Our target is the glutathione-regulated potassium-efflux system ancillary protein KefF from Elizabethkingia, or possibly one domain of it: MNKTLVIFAHPYFEYSKANIRLIEAYQNIENVTFRDLYEEYPDFNIAAFKERKRLMVYDTIIFHFPMIWFGMPPLLKLWIDEVFDMKWLSGLDTSPVKGKKAYIVLTAGGSQNAYTHNGIYGNPAEDYIKTLTQSLKINHVSVEDIIIIYNSDQLSDYELDHQCKNIRKLALST

Our starting binder is a nanobody of 113 residues: DVQLVESGGGLVQPGGSLRLSCAASESSKSSRFQAWYRQGPGEQRELVAVISTRGHPHYADSVKGRFTISRDNAKNMVYLLMSNLRPEDTAVYYCNRFANTPWGQGTQVTVSS

Folding the sequences together gives this model.
């Protein structure tokens, strides 16, 4: 049976209308475990050994986080830095992530037009999270899809409901 | 697994007030956020209010200005003070934490004359 881990990281969650609604998508799905990194590690002391052991039991990881200053939240970056072991790249070992699938759910306050080569941000949004996607790729984790929700805090309730259903469909398919 | 138990519902006249309570079966760890939802007859469950451990609230537009969410971290309790109640507020009210927390039985609020 496929097991899915959602790694949610939002330092300012209480100010995010969008993410408050969107994380409902993960509720009550048997094979899906939801972990809020800022809840688990408010002091930024990552228990890397425990995280590596936890990863061993999941086949799929969903990273769900906001774009913050053109990157991932600091605690998510720290989680990658502490949990991913450079020794995995030497080929010496049993990586707990090799062969897993990954999905990314990214919320962005800016518009899709801003995230273009001709837009004010100058690049597509996925270019700004290459530190995550490349880290996954080099560790043999297949990034299956990147879902980007633009204008996140300007969406209507109807649009948020649509996006939440889309994320739930993703979570159910894993 | 934490079970959440809702209480405080009842029958009230339009314009009245009620205070709902959410108690956790275990008090060892609170969630970074806790929420109130409601489900009216034939409706889907909808978010009503969210409160963080730091006490910062967020409200659905339909209840903003009329409902107040609060928490008592020492008692591990979350409250929803509902004021100026309207017939459309009639629903079963649920609290939840988003961390794989099962839905409880809820507490019925009925607003009618």
């Amino acid at each position: 049976m496929n097991k899915t881990l959602v790694i949610f990281a939002h330092p300012y969650f209480e100010y995010s209308k969008a993410n408050i609604r969107l994380i409902e998508a993960y509720q009550n799905i048997e094979n899906v475990t939801f972990r809020d990194l800022y809840e688990e590690y408010p002091d930024f002391n990552i228990a890397a050994f425990k995280e590596r052991k936890r990863l061993m039991v999941y086949d799929t990881i969903i990273f769900h986080f906001p774009m913050i200053w053109f990157g991932m939240p600091p605690l998510l970056k720290l989680w990658i830095d502490e949990v991913f072991d450079m020794k995995w790249l030497s080929g010496l070992d049993t990586s707990p992530v090799k062969g897993k699938k990954a999905y990314i759910v990214l919320t962005a306050g800016g518009s899709q037009n801003a995230y273009t080569h001709n837009g004010i941000y100058g690049n597509p949004a996925e270019d700004y999270i290459k530190t995550l996607t490349q880290s996954l790729k080099i560790n043999h984790v297949s990034v299956e899809d990147i879902i980007i929700i633009y204008n996140s805090d300007q969406l209507s309730d109807y649009e948020l409901d649509h996006q939440c259903k889309n994320i739930r469909k993703l979570a159910l398919s894993t | 697994d934490v079970q959440l138990v809702e209480s405080g519902g009842g029958l009230v006249q339009p314009g009245g007030s009620l205070r709902l309570s959410c108690a956790a079966s275990e008090s060892s760890k609170s969630s970074r956020f806790q929420a109130w939802y409601r489900q009216g007859p034939g409706e889907q469950r909808e978010l009503v209010a969210v409160i963080s451990t730091r006490g910062h609230p967020h409200y659905a537009d339909s209840v903003k200005g009329r409902f107040t969410i609060s928490r008592d971290n020492a008692k591990n309790m979350v409250y929803l003070l509902m004021s100026n109640l309207r017939p459309e507020d009639t629903a079963v009210y649920y609290c939840n934490r988003f961390a794989n927390t099962p839905w409880g039985q809820g507490t019925q609020v009925t607003v009618s004359s």

The site includes the target's stretch from His10 to Ile29, much of it helical, the strand carrying Val32, Phe34 and Asp36, and a helical turn from Tyr38 to Glu40. Residues are numbered sequentially along each chain, without an antibody numbering scheme. Nothing here is measured: every structure and outcome comes from a prediction model. At the outset, that model cannot place the nanobody on the target with confidence.

We begin with Ser31Pro/Phe33Gly in the binder's CDR1, which comes out behind the starting design in the prediction. Proline restricts the backbone and glycine loosens it, but neither design has a reliable placement, so contacts cannot explain the difference. The starting design remains the current lead.

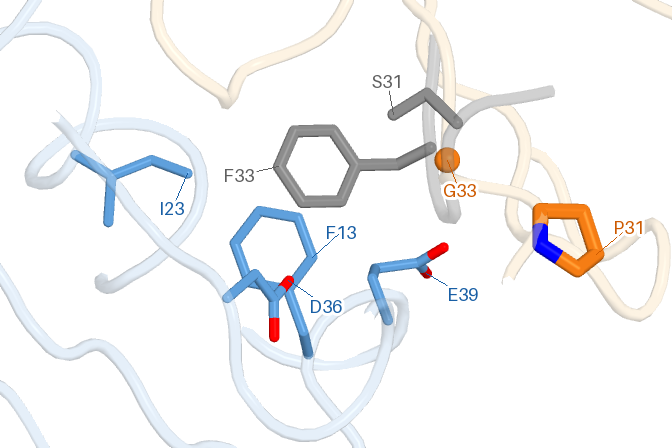
Ser31Pro/Phe33Gly with target Phe13, Ile23, Asp36 and Glu39, showing old side chains in gray, new ones in orange and target residues in blue. The close-ups each come from a single predicted structure, whose polar contacts are dashed; the text follows the consensus of the predictions, so the two can differ.

Next is Ala99Val in CDR3, a swap expected to enhance affinity. The nanobody now takes up a definite position, with the valine against target Ile23, Tyr26 and Phe34. Its two extra methyl groups plausibly give it a foothold on this hydrophobic patch. This becomes the current lead.

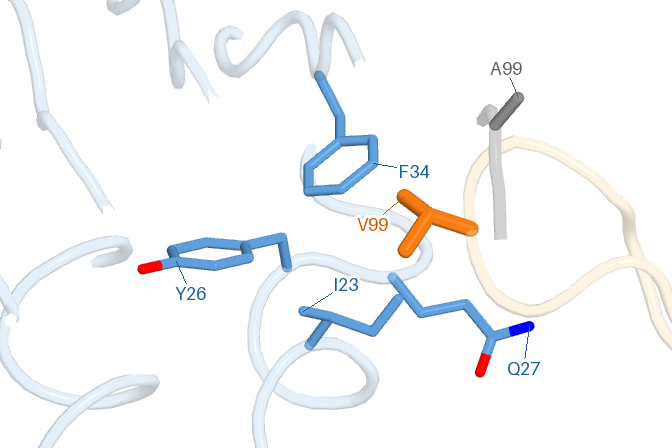
Ala99Val with target Ile23, Tyr26, Gln27 and Phe34.

In CDR2, Ser52Phe/His56Ile is predicted to be helpful. Where serine only grazed target Glu14, phenylalanine lies against Phe13, Glu14 and Ile20. Isoleucine stays beside target Glu14 and Tyr15, though without the histidine's hydrogen bond to Tyr15. Elsewhere, binder Arg32 reaches target Phe13, and binder Tyr37 forms a hydrogen bond with target Gln27. Burying more nonpolar surface may account for the gain, though we cannot divide the credit. We keep both swaps.

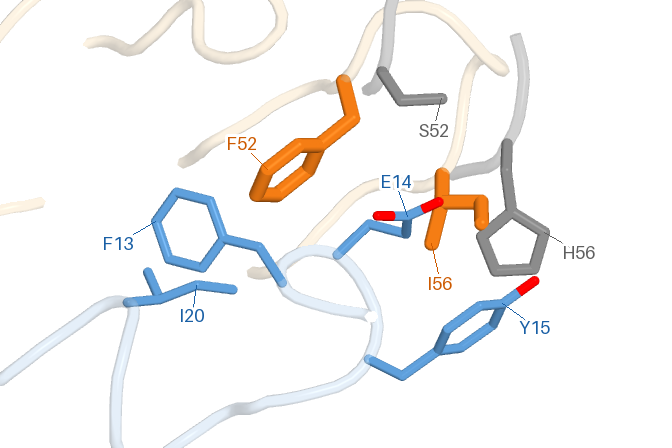
Ser52Phe/His56Ile with target Phe13, Glu14, Tyr15 and Ile20.

Back in CDR1, Ser30Val/Ser31Tyr/Arg32Val falls behind the current lead in the prediction, and the placement becomes uncertain again. The serines only brushed target Glu39. The arginine, however, made a salt bridge with target Asp36, hydrogen-bonded to the backbone at His10, and rested against Phe13, Tyr38 and Glu39. Its removal is the likeliest cause, although the swaps come together. We leave them behind.

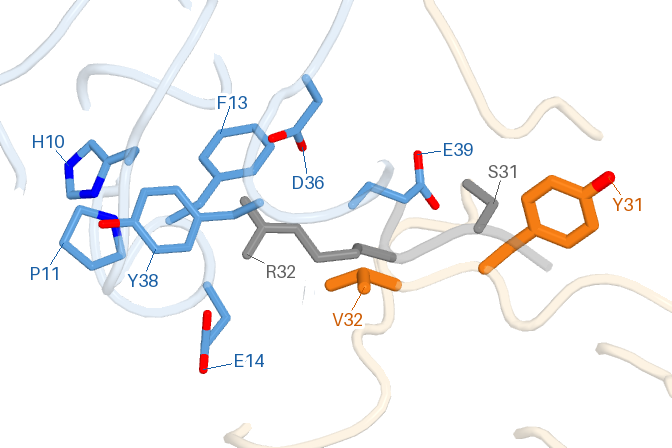
Ser31Tyr/Arg32Val with target His10, Phe13, Glu14, Asp36, Tyr38 and Glu39.

His58Tyr, in CDR2, comes out ahead in the prediction. The histidine's hydrogen bond to the backbone of target Glu14 disappears, while the contact with Ile20 stays. A larger ring may cover that nonpolar side chain better, but the contacts alone do not explain the gain. Tyr58 joins the current lead.

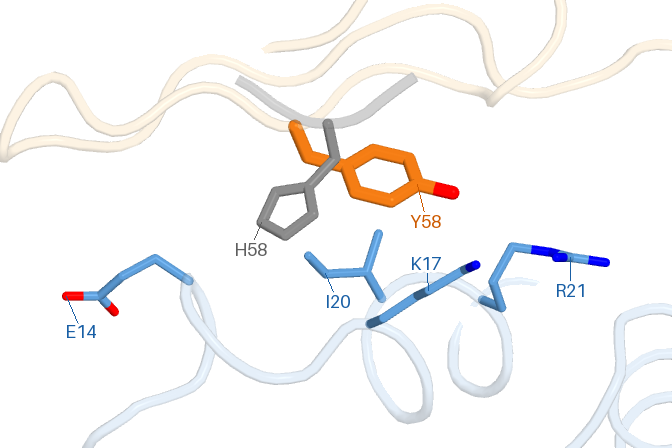
His58Tyr with target Glu14, Lys17, Ile20 and Arg21.

Now take Gln34Met/Phe98Arg, which is expected to enhance affinity greatly. In CDR3, the phenylalanine lay against target Ile23, Glu24 and Phe34; the arginine instead forms salt bridges with Glu39 and Glu40. Nearby, binder Asn100 gains a backbone hydrogen bond to target Gln27. Binder position 34, in CDR1, makes no lasting contact with either side chain. Charge pairing is the natural explanation, though methionine could contribute indirectly. Both swaps go forward.

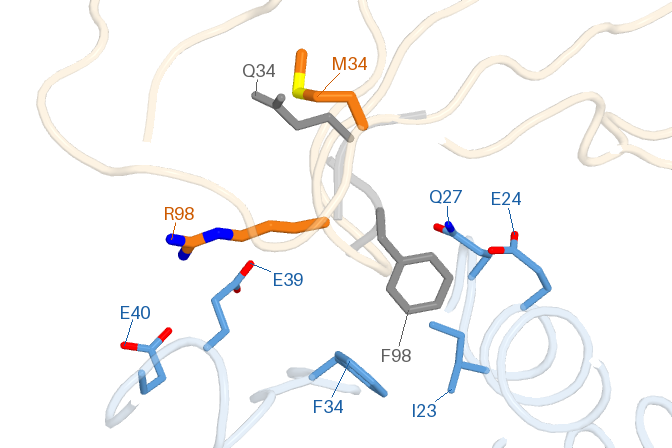
Gln34Met/Phe98Arg with target Ile23, Glu24, Gln27, Phe34, Glu39 and Glu40.

Arg32Tyr/Phe52Trp/Thr101Phe, one swap in each CDR, is predicted to be very harmful, and the model can no longer settle on a placement. Tyrosine cannot replace the arginine's salt bridges, now to both Glu14 and Asp36 of the target. Tryptophan may crowd the space by target Phe13 and Ile20, and the threonine had only skimmed target Gln27. Any of these swaps could contribute, and none is kept.

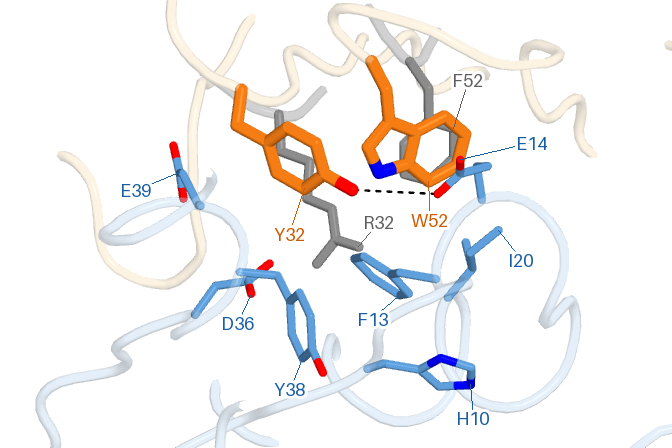
Arg32Tyr/Phe52Trp with target His10, Phe13, Glu14, Ile20, Asp36, Tyr38 and Glu39.

With Asn100Gly in CDR3, we expect reduced affinity. The asparagine hydrogen-bonded to the target backbone at Asn28, Ile29 and Val32, and held Gln27 through its own backbone. Glycine retains only a faint touch on Gln27. The side-chain amide seems to fasten CDR3 to this target loop, and Asn100 stays.

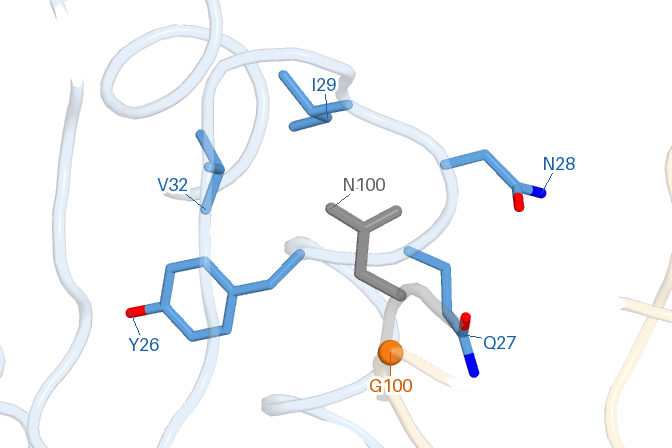
Asn100Gly with target Tyr26, Gln27, Asn28, Ile29 and Val32.

For Phe33Leu/Val50Phe, the prediction puts the design far behind, with no trustworthy placement. In CDR1, leucine replaces a ring that rested on target Phe13. In CDR2, a bulky ring replaces a valine at the edge of target Ile20. Lost aromatic contact and crowding are both possible, and this trial cannot separate them. The current lead stands.

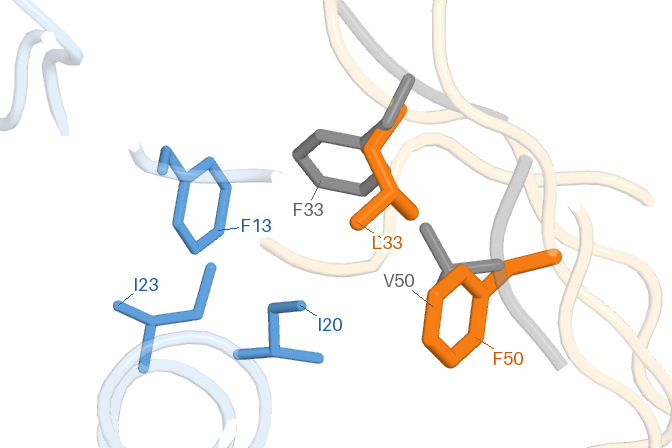
Phe33Leu/Val50Phe with target Phe13, Ile20 and Ile23.

Arg54Gln/Asn100Pro is predicted to be harmful. In CDR2, the arginine's salt bridge to target Glu14 and hydrogen bond to Tyr15 give way to a neutral hydrogen bond with Glu14. Proline reaches target Phe34 but loses the asparagine's hydrogen bonds, and binder Val99 comes away from target Ile23, Tyr26 and Gln27. This fits the glycine result, although the lost charge may matter too. Neither swap is adopted.

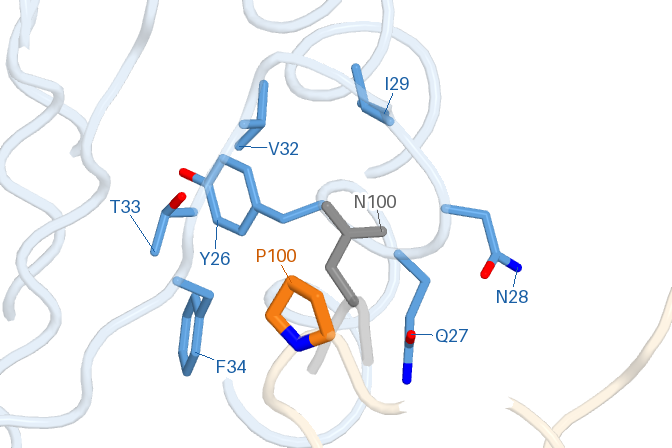
Asn100Pro with target Tyr26, Gln27, Asn28, Ile29, Val32 and Phe34.

Arg32Lys, on its own, is expected to reduce affinity sharply. Lysine touches target Glu39 and hydrogen-bonds to the backbone of Tyr38, but the salt bridges to Glu14 and Asp36 are gone, as are the contacts with His10 and Phe13. Binder Ile56 also loses its hold. So positive charge alone appears insufficient: arginine's flat guanidinium group can engage several partners at once. We retain Arg32.

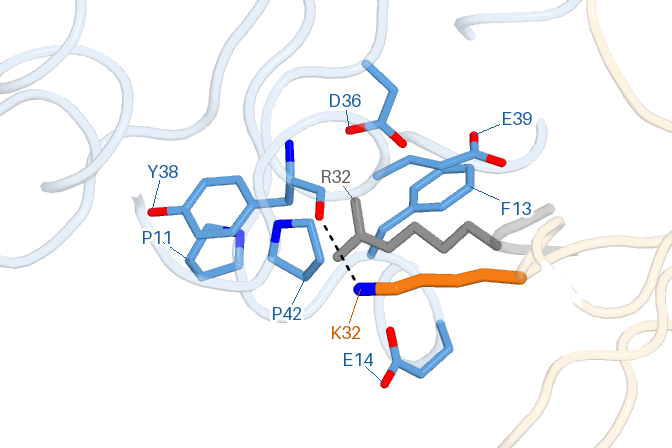
Arg32Lys with target Phe13, Glu14, Asp36, Tyr38 and Glu39.

Arg98Trp comes out far behind in the prediction. Tryptophan makes only glancing contact with target Gln27 and Glu39, and the salt bridges to Glu39 and Glu40 vanish. Binder Val99 and Asn100 also lose part of their grip. This single swap supports the idea that position 98 does better pairing with the acids than offering a ring. The arginine stays.

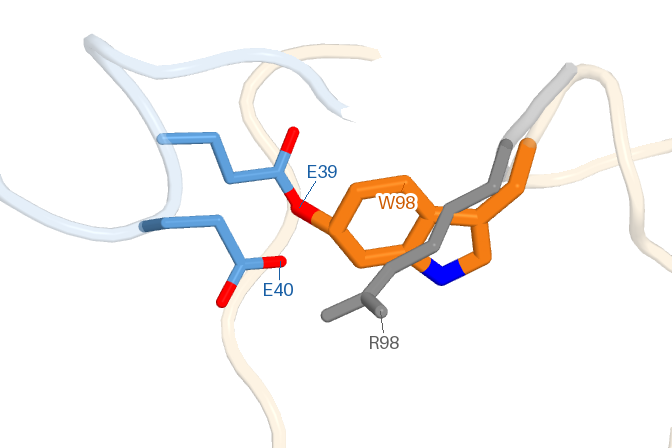
Arg98Trp with target Glu39 and Glu40.

In CDR1, Lys29Arg is predicted to be harmless but no real help. The lysine only just reached target Glu40, and the arginine finds no steady partner. The position probably lies too far out for this exchange to matter, and we keep the lysine.

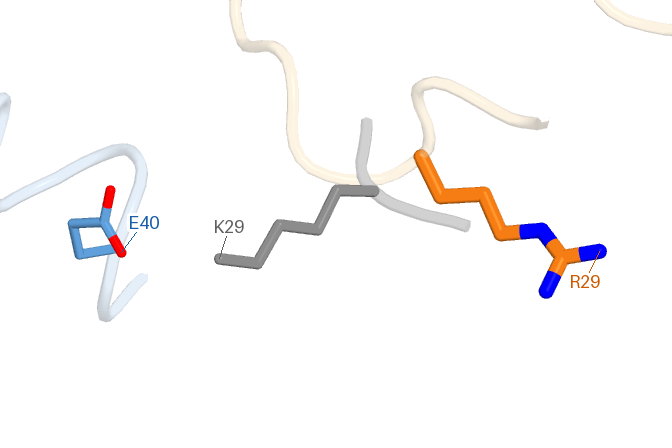
Lys29Arg with target Glu40.

A large drop in affinity is expected from Ser31Arg/Phe52Ala. The new arginine makes salt bridges with target Glu39 and Glu40, but alanine gives up target Phe13 and Ile20, touching only Glu14. Binder Arg32 also loses target Phe13, and binder Ile56 loses Glu14 and Tyr15. The ring at position 52 seems to support its neighbors in a way the added charge cannot make up for, though neither swap is tested alone. Both are dropped.

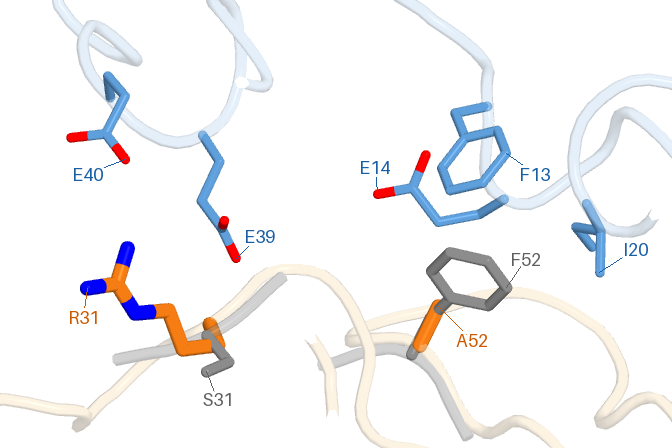
Ser31Arg/Phe52Ala with target Phe13, Glu14, Ile20, Glu39 and Glu40.

Ser28Ile/Ser31Phe/Phe33Tyr, all in CDR1, comes out ahead in the prediction. Their own contacts hardly change: position 28 stays clear of the target, 31 still grazes target Glu39, and 33 still rests on target Phe13. What is new is a salt bridge from binder Arg97 to target Glu39. The effect may therefore be indirect, and no single swap can claim it. This is now the current lead.

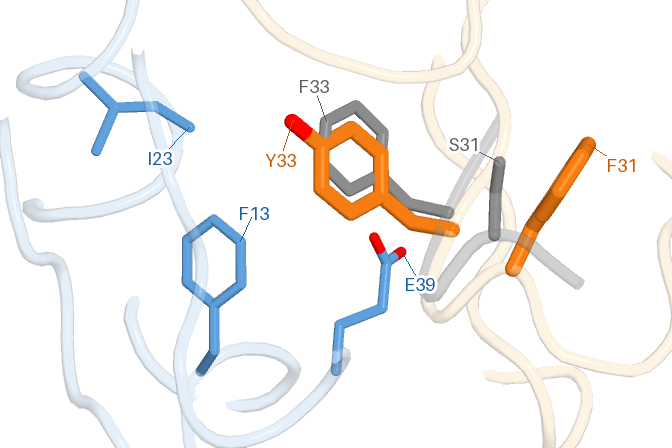
Ser31Phe/Phe33Tyr with target Phe13, Ile23 and Glu39.

Tyr58Glu is predicted to be strongly harmful. By now the tyrosine spans target Lys17, Ile20 and Arg21. Glutamate still touches Lys17 and Ile20 but forms no salt bridge and loses Arg21, while binder Ile56 slips off target Glu14. Despite the positive charges nearby, this surface seems to favor a broad ring over an acid. Tyr58 stays.

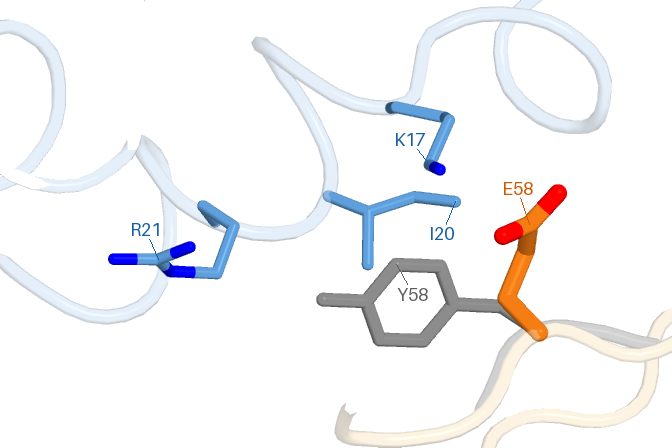
Tyr58Glu with target Lys17, Ile20 and Arg21.

The best design overall carries Ser28Ile/Ser31Phe/Phe33Tyr/Gln34Met/Ser52Phe/His56Ile/His58Tyr/Phe98Arg/Ala99Val. It comes out far ahead of the start in the prediction, with a confidently modelled interface.

Here is its sequence: DVQLVESGGGLVQPGGSLRLSCAASESIKSFRYMAWYRQGPGEQRELVAVIFTRGIPYYADSVKGRFTISRDNAKNMVYLLMSNLRPEDTAVYYCNRRVNTPWGQGTQVTVSS

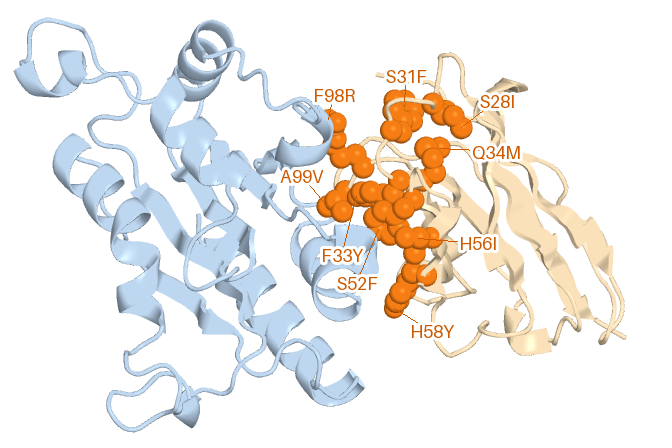
The whole final complex, with the target in pale blue, the binder in pale orange and the side chains that differ from the start as orange spheres.

So what does this target want from a binder? The predictions favor arginines facing its acids: binder Arg32 with target Glu14 and Asp36, and binder Arg98 with Glu39 and Glu40, assisted by Arg97. They favor nonpolar cover along the target's helical stretch, with binder Phe52 on Phe13 and Ile20, Tyr58 across Lys17, Ile20 and Arg21, and, less certainly, a ring at 33 and isoleucine at 56. In CDR3, they favor valine at 99 against target Ile23, Tyr26 and Phe34, and asparagine at 100 to hydrogen-bond with the target backbone. Binder Tyr37, Leu47 and Trp103 add framework contacts at target Glu24, Gln27 and Asn28.

The predictions argue against replacing Arg32, even with lysine, and against a ring at 98, an acid at 58 or glycine at 100. Shrinking position 52, enlarging position 50 and putting proline at 100 also look unfavorable, though each is seen only alongside another swap.